# Shaping a minibinder against L-ribulose-5-phosphate 4-epimerase

The starting design was a 66-residue minibinder with two helices, and the prediction could not settle on how it sat against its target, an L-ribulose-5-phosphate 4-epimerase from the Terrabacteria group. All structures and outcomes here were computed, not measured.

Target sequence: MTEKEQQLRELICDIGRNLFNKDYVAANDGNISARLSENEILATPTATSKGYLRPENIVKLDLEGNILESKEGVKPSTEVKMHLRCYQKMPQCQGVVHAHPPYATAFAIKGEVLDKATMPEVVIAMPQIPLAHYGCPSTEEVPDSIEPYFNQSEAVLLESHGAITWGKDLMSAYLNMERLEYIAKLTYITRQLDGERELSQERIDELIKLRSFYGMA

Starting binder: FEGFNPRRRRALRRYRRNSRRHIEASIASLREAAAEGQSPEQLARFARIFLDNLERLYKNFLRAIR

This is the structural model for those sequences.
């Protein structure tokens, strides 16, 4: 096992613990993956709490979902199809995170998009957060519903399900999940305070120009 | 719109902004998918998904002005 692979396995486990401790997942919910090489990914196992992942239980797959290496009796997450589609269609994708963060998931259940330009961090980091149509979990319907958004965003709400994020590395994918939930939570809170105010279009346009400076595109 | 209160005027501006952005991004995505050789069936599915999202933006706008 290479040093890179061991570090990615450990980072997957660390992110799993963070998701668990932040209440973004319950029971065995959620799944995390990272690209190891052009044609290899590391993914979380099925039926395992993300708070109790061990590096030796992370599964190695090819992009077709064939198991390349796994501890005996350990199988990949049953939701890995949507991760695989990300890696297949986005060569630059190096990490994918799926979770059920409560505030973002509430908007996904309600069927409401997160579309308000409330603060600079929202406009710069996540100018669009699409809501993908419901797909039956563990079927091709889920990857089919998110694929149209691969070139529009790095965070997508899954109708009646949760959220998926990706990034240029695994840490970026995880941080996008945190940003998504933070935006959703602030949107909910400001609705309790007589509704959110938005930045002017002039200020939004200024912030969009800054995205390339911050390395976000 | 002189007939809208400030809340409704903000909702209208948001709707115009977000629908324009969605349309522009969706057109770019469809052009890229076509250039990559996606089938007519796949392109039609993407277009239906994009149109469903546009309808959601419109419904959210209608709720915001009630």
């Amino acid at each position: 096992m290479t040093e890179k692979e061991q570090q990615l396995r450990e980072l997957i486990c660390d992110i799993g613990r963070n998701l668990f401790n932040k209440d973004y997942v319950a029971a065995n919910d959620g799944n995390i993956s990272a690209r190891l090489s052009e044609n290899e990914i590391l993914a979380t196992p099925t039926a395992t709490s993300k708070g109790y992942l061990r590096p030796e239980n992370i599964v190695k797959l090819d992009l077709e979902g064939n198991i390349l290496e796994s501890k005996e009796g350990v199988k990949p997450s049953t939701e890995v199809k949507m991760h695989l589609r990300c890696y297949q269609k986005m060569p630059q994708c190096q990490g994918v995170v799926h979770a059920h963060p409560p505030y973002a998931t509430a908007f996904a259940i309600k069927g409401e998009v997160l579309d308000k330009a409330t603060m600079p961090e929202v406009v710069i980091a996540m100018p669009q957060i699409p809501l993908a149509h419901y797909g039956c979990p563990s079927t091709e319907e889920v990857p089919d519903s998110i694929e149209p958004y691969f070139n529009q965003s790095e965070a997508v709400l899954l109708e009646s399900h949760g959220a998926i994020t990706w990034g240029k590395d695994l840490m970026s994918a995880y941080l996008n999940m945190e940003r998504l939930e933070y935006i959703a939570k602030l949107t909910y809170i400001t609705r309790q305070l007589d509704g959110e105010r938005e930045l002017s279009q002039e200020r939004i346009d200024e912030l969009i120009k800054l995205r390339s400076f911050y390395g976000m595109a | 719109f002189e007939g809208f209160n400030p809340r409704r005027r903000r909702a209208l501006r948001r709707y115009r902004r977000n629908s324009r952005r969605h349309i522009e991004a969706s057109i770019a995505s469809l052009r890229e998918a076509a250039a990559e050789g996606q089938s007519p069936e796949q392109l039609a599915r993407f277009a239906r998904i994009f149109l469903d999202n546009l309808e959601r933006l419109y419904k959210n706008f209608l709720r915001a002005i009630r």

Each mutant was built on the template, meaning the best design so far, and compared with it. Mutations always refer to the binder.

## 1. F46K

With F46K in place, the binder was predicted to underperform the starting design. The mutation replaced an aromatic ring on helix 2 with a positive charge, but neither version had a reliable pose whose contacts could explain the drop.

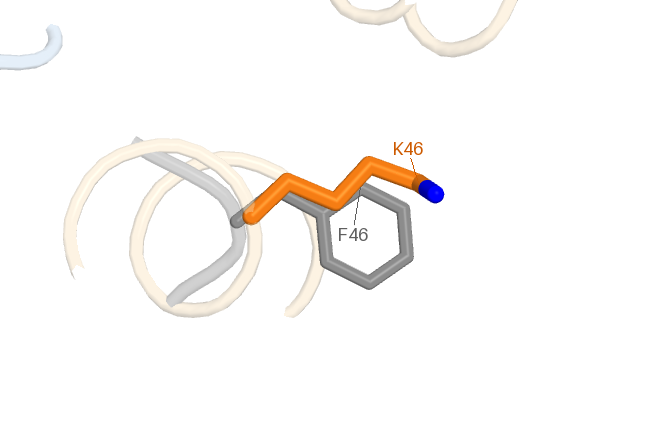
F46K, with the old binder overlaid on the new pose: the old side chain is gray, the new one orange, and no target residue (otherwise blue) is near enough to draw. The close-ups each come from a single predicted structure, whose polar contacts are dashed; some don't hold up in repeat predictions, and the text doesn't count them.

## 2. L57I

L57I was evaluated for its effect on binding, and the prediction was unfavorable. Isoleucine kept this helix 2 position hydrophobic while branching closer to the backbone. The binder's placement remained uncertain, as did the cause.

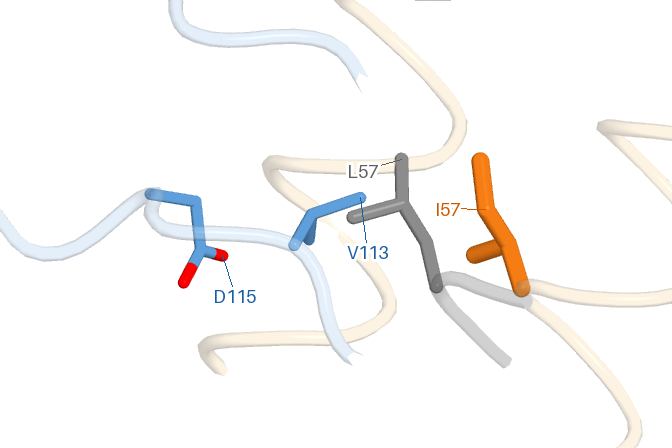
L57I with target residues V113 and D115.

## 3. R17D

The R17D mutant's predicted affinity decreased. This reversed a charge on helix 1, but without a dependable pose before or after, the loss could not be traced to any contact.

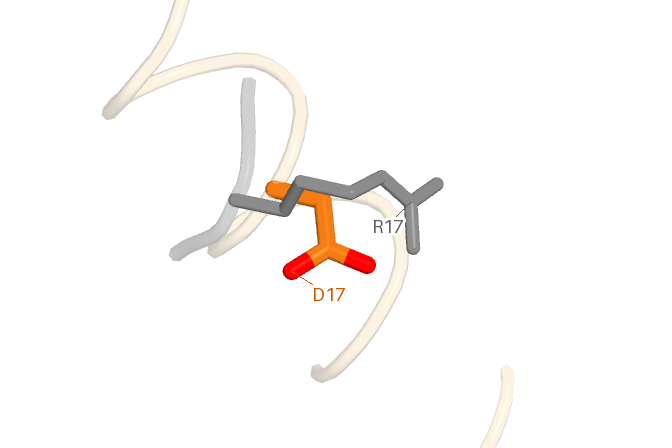
R17D, with the old binder overlaid on the new pose and no target residue near enough to draw.

## 4. N18E

Per the model, binding moved downward after N18E. A neutral amide on helix 1 became an acid, and again there was no settled interface to interpret. The starting design remained the template.

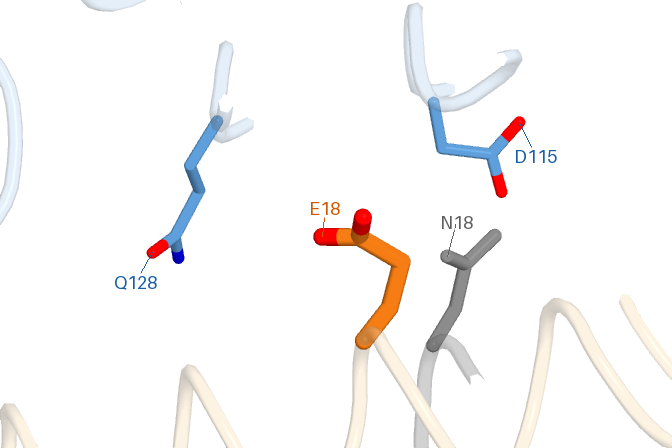
N18E with target residues D115 and Q128.

## 5. S29I

The computed binding outlook for S29I was strongly positive. The binder now took a defined pose, with I29 on helix 1 resting against target E147 and P148. Unlike a small, polar serine, isoleucine probably offered enough nonpolar surface to cover the proline ring and the glutamate's carbon stem. This mutant became the template.

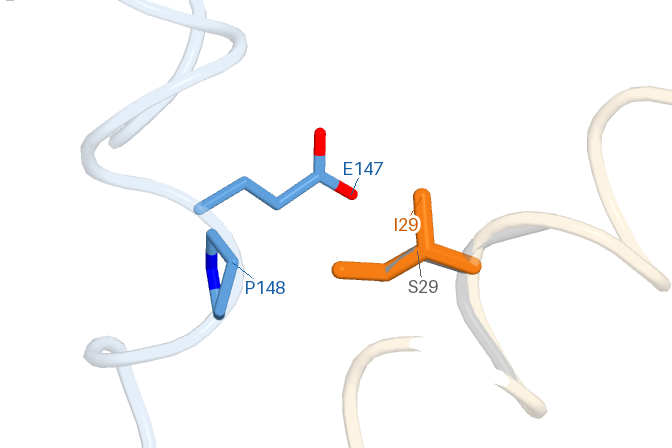
S29I with target E147 and P148, the old binder overlaid on the new pose.

## 6. R17Y + I49K

Carrying R17Y + I49K, the binder was predicted to fall far short of the template, and its pose became uncertain. R17 had only grazed target P127, whereas I49 had nestled against target E141, D144 and S145. Losing that packing was the likelier cause, even with acidic neighbors available to lysine, but neither mutation was tested alone.

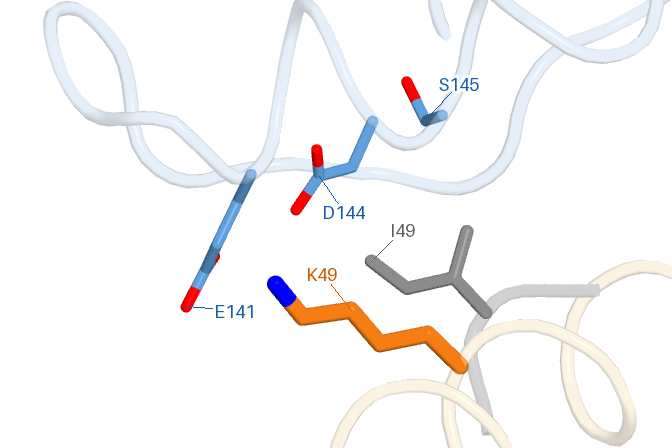
I49K with target E141, D144 and S145.

## 7. L57I

L57I was evaluated on the template containing I29, and the prediction was favorable. L57 had made no consistent target contact and I57 merely brushed target Y149, too little to explain the gain. The mutation was carried forward, having had the opposite effect in the starting design.

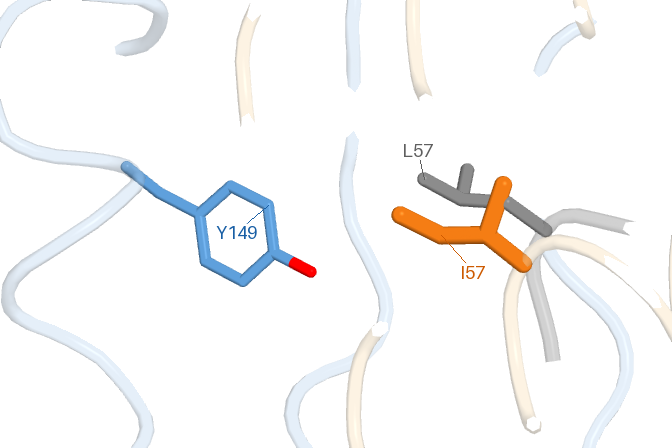
L57I with target Y149.

## 8. F46K

On the updated template, the F46K mutant's predicted affinity increased. F46 had leaned on target D144, and K46 formed a salt bridge with it. Pairing with that acid apparently outweighed the nearby positive charge of target R85, and may have required the defined pose that the starting design lacked. K46 joined the template.

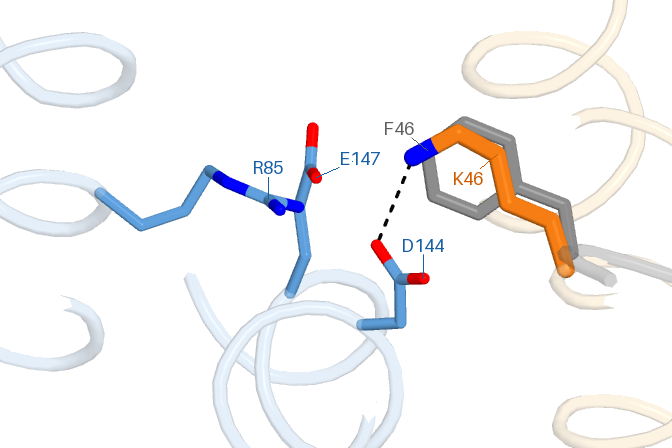
F46K with target R85, D144 and E147.

## 9. N60Q

Modelled binding moved downward after N60Q. N60 had hydrogen-bonded to the target backbone at G111 and V113, but Q60 kept only the bond to G111. Packing against target E112 was also lost, both here and from binder R63. Glutamine's extra methylene probably made it too long for this loop.

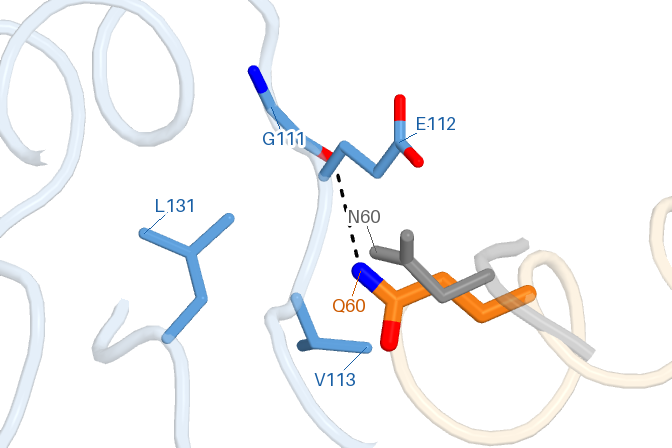
N60Q with target G111, E112, V113 and L131.

## 10. R13D

The predicted outlook for R13D was neutral. Aspartate gave up arginine's hydrogen bond and packing with target Q201, and binder R10 stopped packing against target E198. Those contacts seemed to contribute little. The template kept R13.

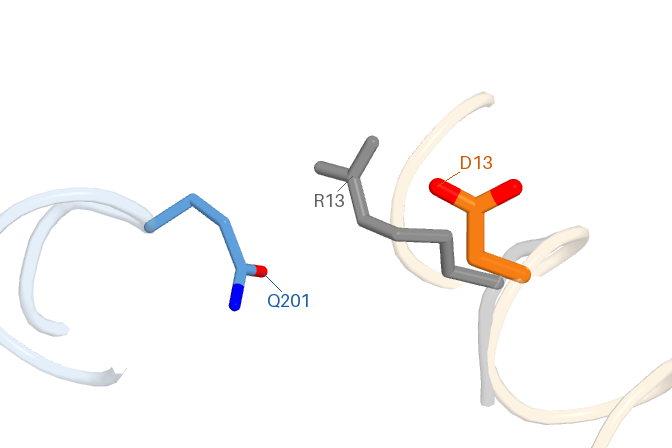
R13D with target Q201.

## 11. I57L

With I57L restoring leucine, the binder was predicted to roughly match the template. Both side chains only skimmed target Y149, and the contacts did not explain why isoleucine's earlier advantage had faded. I57 stayed.

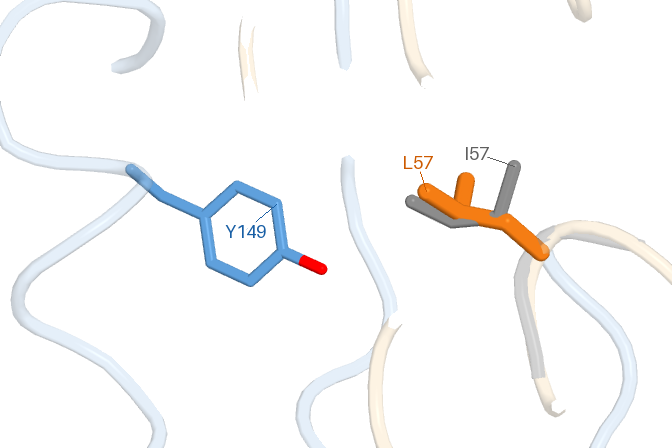
I57L with target Y149.

## 12. R45K

R45K was assessed for its effect on binding, and the computed call was neutral. R45's salt bridge with target D144 disappeared, and lysine found no lasting partner. Perhaps the bridge was dispensable because binder K46 also paired with that acid. The template was unchanged.

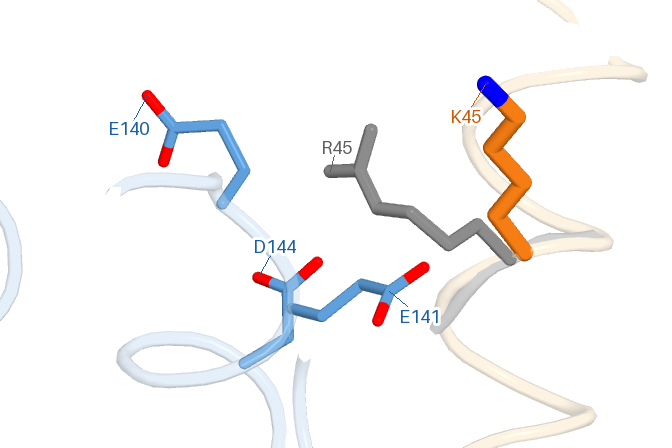
R45K with target E140, E141 and D144.

## 13. I29M + R63M

The predicted affinity of the I29M + R63M mutant decreased. M29 still lay against target E147 and P148, while M63 stayed against target E112 and removed a positive charge near target K110.

Elsewhere, binder R10 traded its salt bridge with target E198 for a hydrogen bond to the L199 backbone, and binder R13 and R21 lost hydrogen bonds to target Q201 and Q152, respectively. Binder E36 gained a salt bridge with target K89, and binder R45 gained packing against target E140. The decline could not be assigned to either methionine alone.

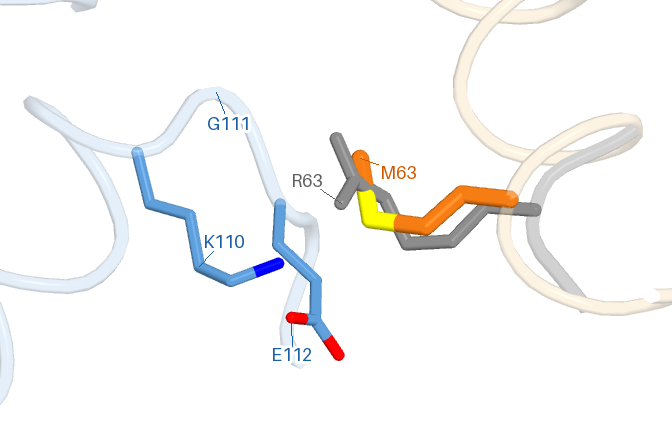
R63M with target K110, G111 and E112.

## 14. R21S + I29K

Per the model, binding fell sharply after R21S + I29K, and the binder could no longer be placed reliably. R21 had hydrogen-bonded with target Q128 and Q152, and I29 had covered target E147 and P148. Serine lacks arginine's reach, and lysine put a charge where a hydrophobic side chain had sat. Either or both could have been responsible.

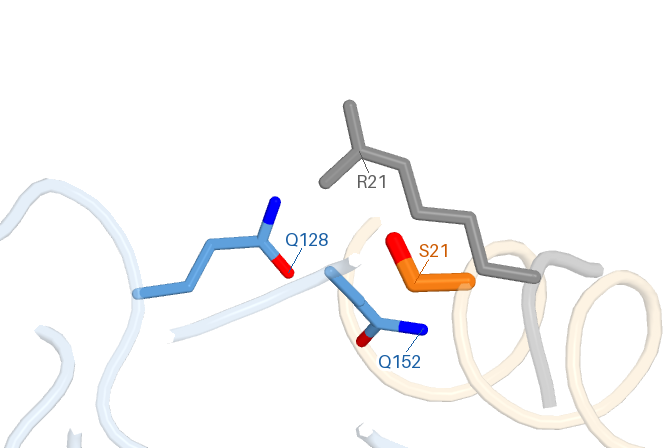
R21S with target Q128 and Q152.

## 15. I29Y

The computed outlook for I29Y was strongly negative. Isoleucine's fit against target E147 and P148 gave way to an uncertain pose. Tyrosine's rigid, hydroxyl-tipped ring was probably too bulky, suggesting that this spot suited a medium-sized aliphatic side chain.

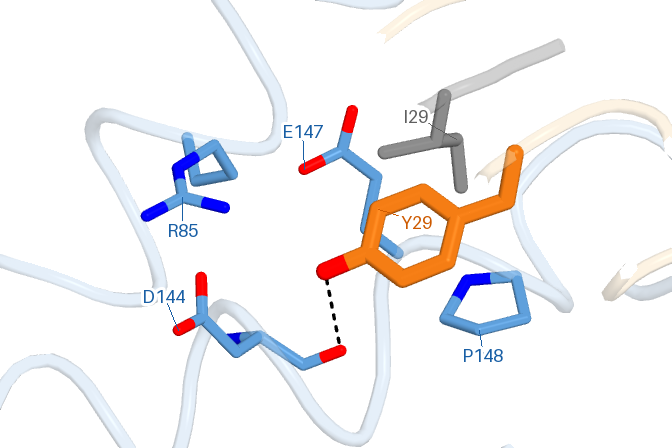
I29Y with target R85, D144, E147 and P148.

## 16. R63Y

With R63Y in place, the binder was predicted to perform about as well as the template. Tyrosine preserved the packing against target E112 and replaced a like-charge encounter with target K110 with a hydrogen bond. That seemingly better chemistry brought no clear benefit, and R63 stayed.

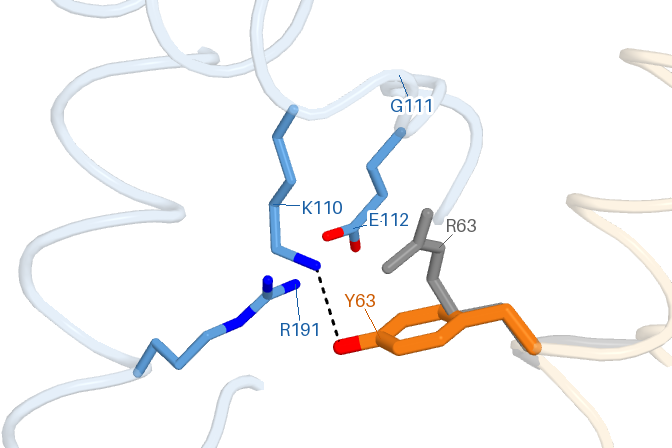
R63Y with target K110, G111, E112 and R191.

## 17. D52E + R56L

D52E + R56L was evaluated, and its predicted effect on binding was favorable. D52 had rested against target H133, and the longer E52 added a hydrogen bond to it. R56 had touched target L131 and formed a salt bridge with target E159; L56 gave up the bridge but packed against both residues and H133. A closer fit around the histidine plausibly helped, though each mutation's share was unknown. Both entered the template.

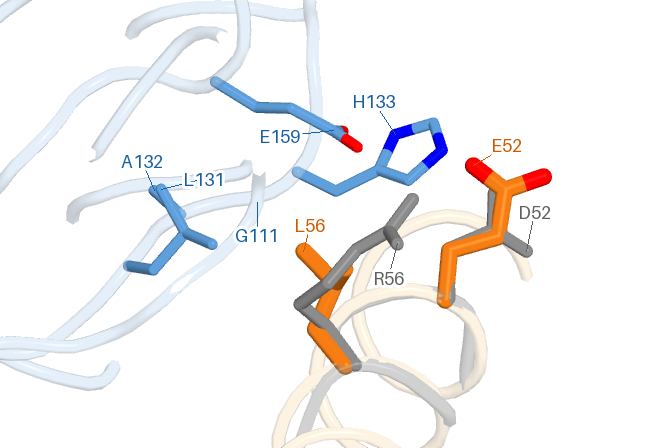
D52E + R56L with target G111, L131, A132, H133 and E159.

## 18. I49Y

The I49Y mutant's predicted affinity decreased. I49 had spanned target E141, D144 and S145, while tyrosine contacted only E141, adding a hydrogen bond there. Binder R48 also lost its salt bridge with that glutamate. The new bond apparently could not make up for these losses.

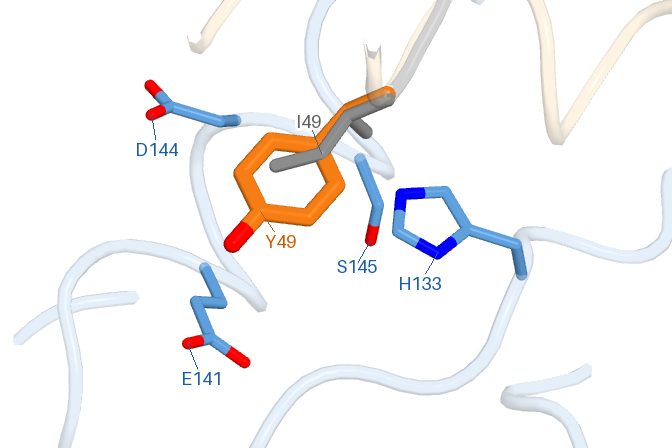
I49Y with target H133, E141, D144 and S145.

## The best design

Mutant 17 ranked highest, carrying S29I + F46K + D52E + R56L + L57I. It was predicted to bind far better than the starting design, with a confidently modelled interface.

Final binder: FEGFNPRRRRALRRYRRNSRRHIEASIAILREAAAEGQSPEQLARKARIFLENLELIYKNFLRAIR

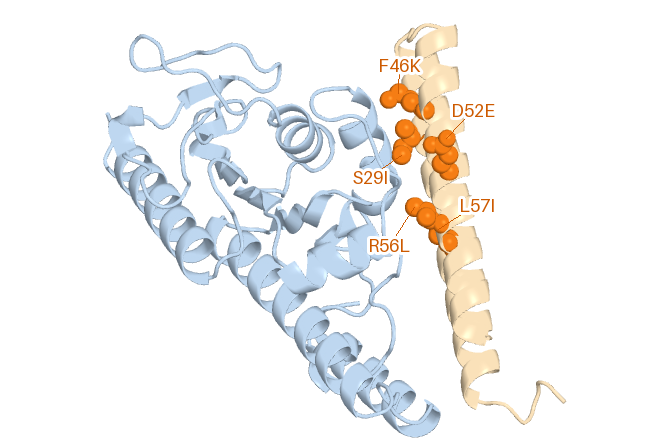
The final complex, with the target in pale blue, the binder in pale orange and side chains that differ from the start as orange spheres.

## What this target wants from a binder

The predictions favored branched aliphatic side chains against the target's helical stretch from E140 to Y149, despite its many acids. Binder I29 against target E147 and P148 mattered most clearly, and binder I49 was preferred against target E141, D144 and S145. Tyrosine was disfavored at both positions, and both double mutants that put lysine at one of them fared very poorly.

Around that core, the predictions favored well-placed polar groups: lysine at binder position 46 to pair with target D144 once the pose was established, and asparagine over the longer glutamine at 60 to meet the target backbone at G111 and V113. Binder E52 and L56 were favored as a pair around target H133.

Binder positions 13, 45 and 63 tolerated the single mutations tried, and the preference at 57 depended on the surrounding sequence. Overall, the predictions favored preserving the fit at 29, 49 and 60, and avoiding extra bulk there even when it offered a new hydrogen bond.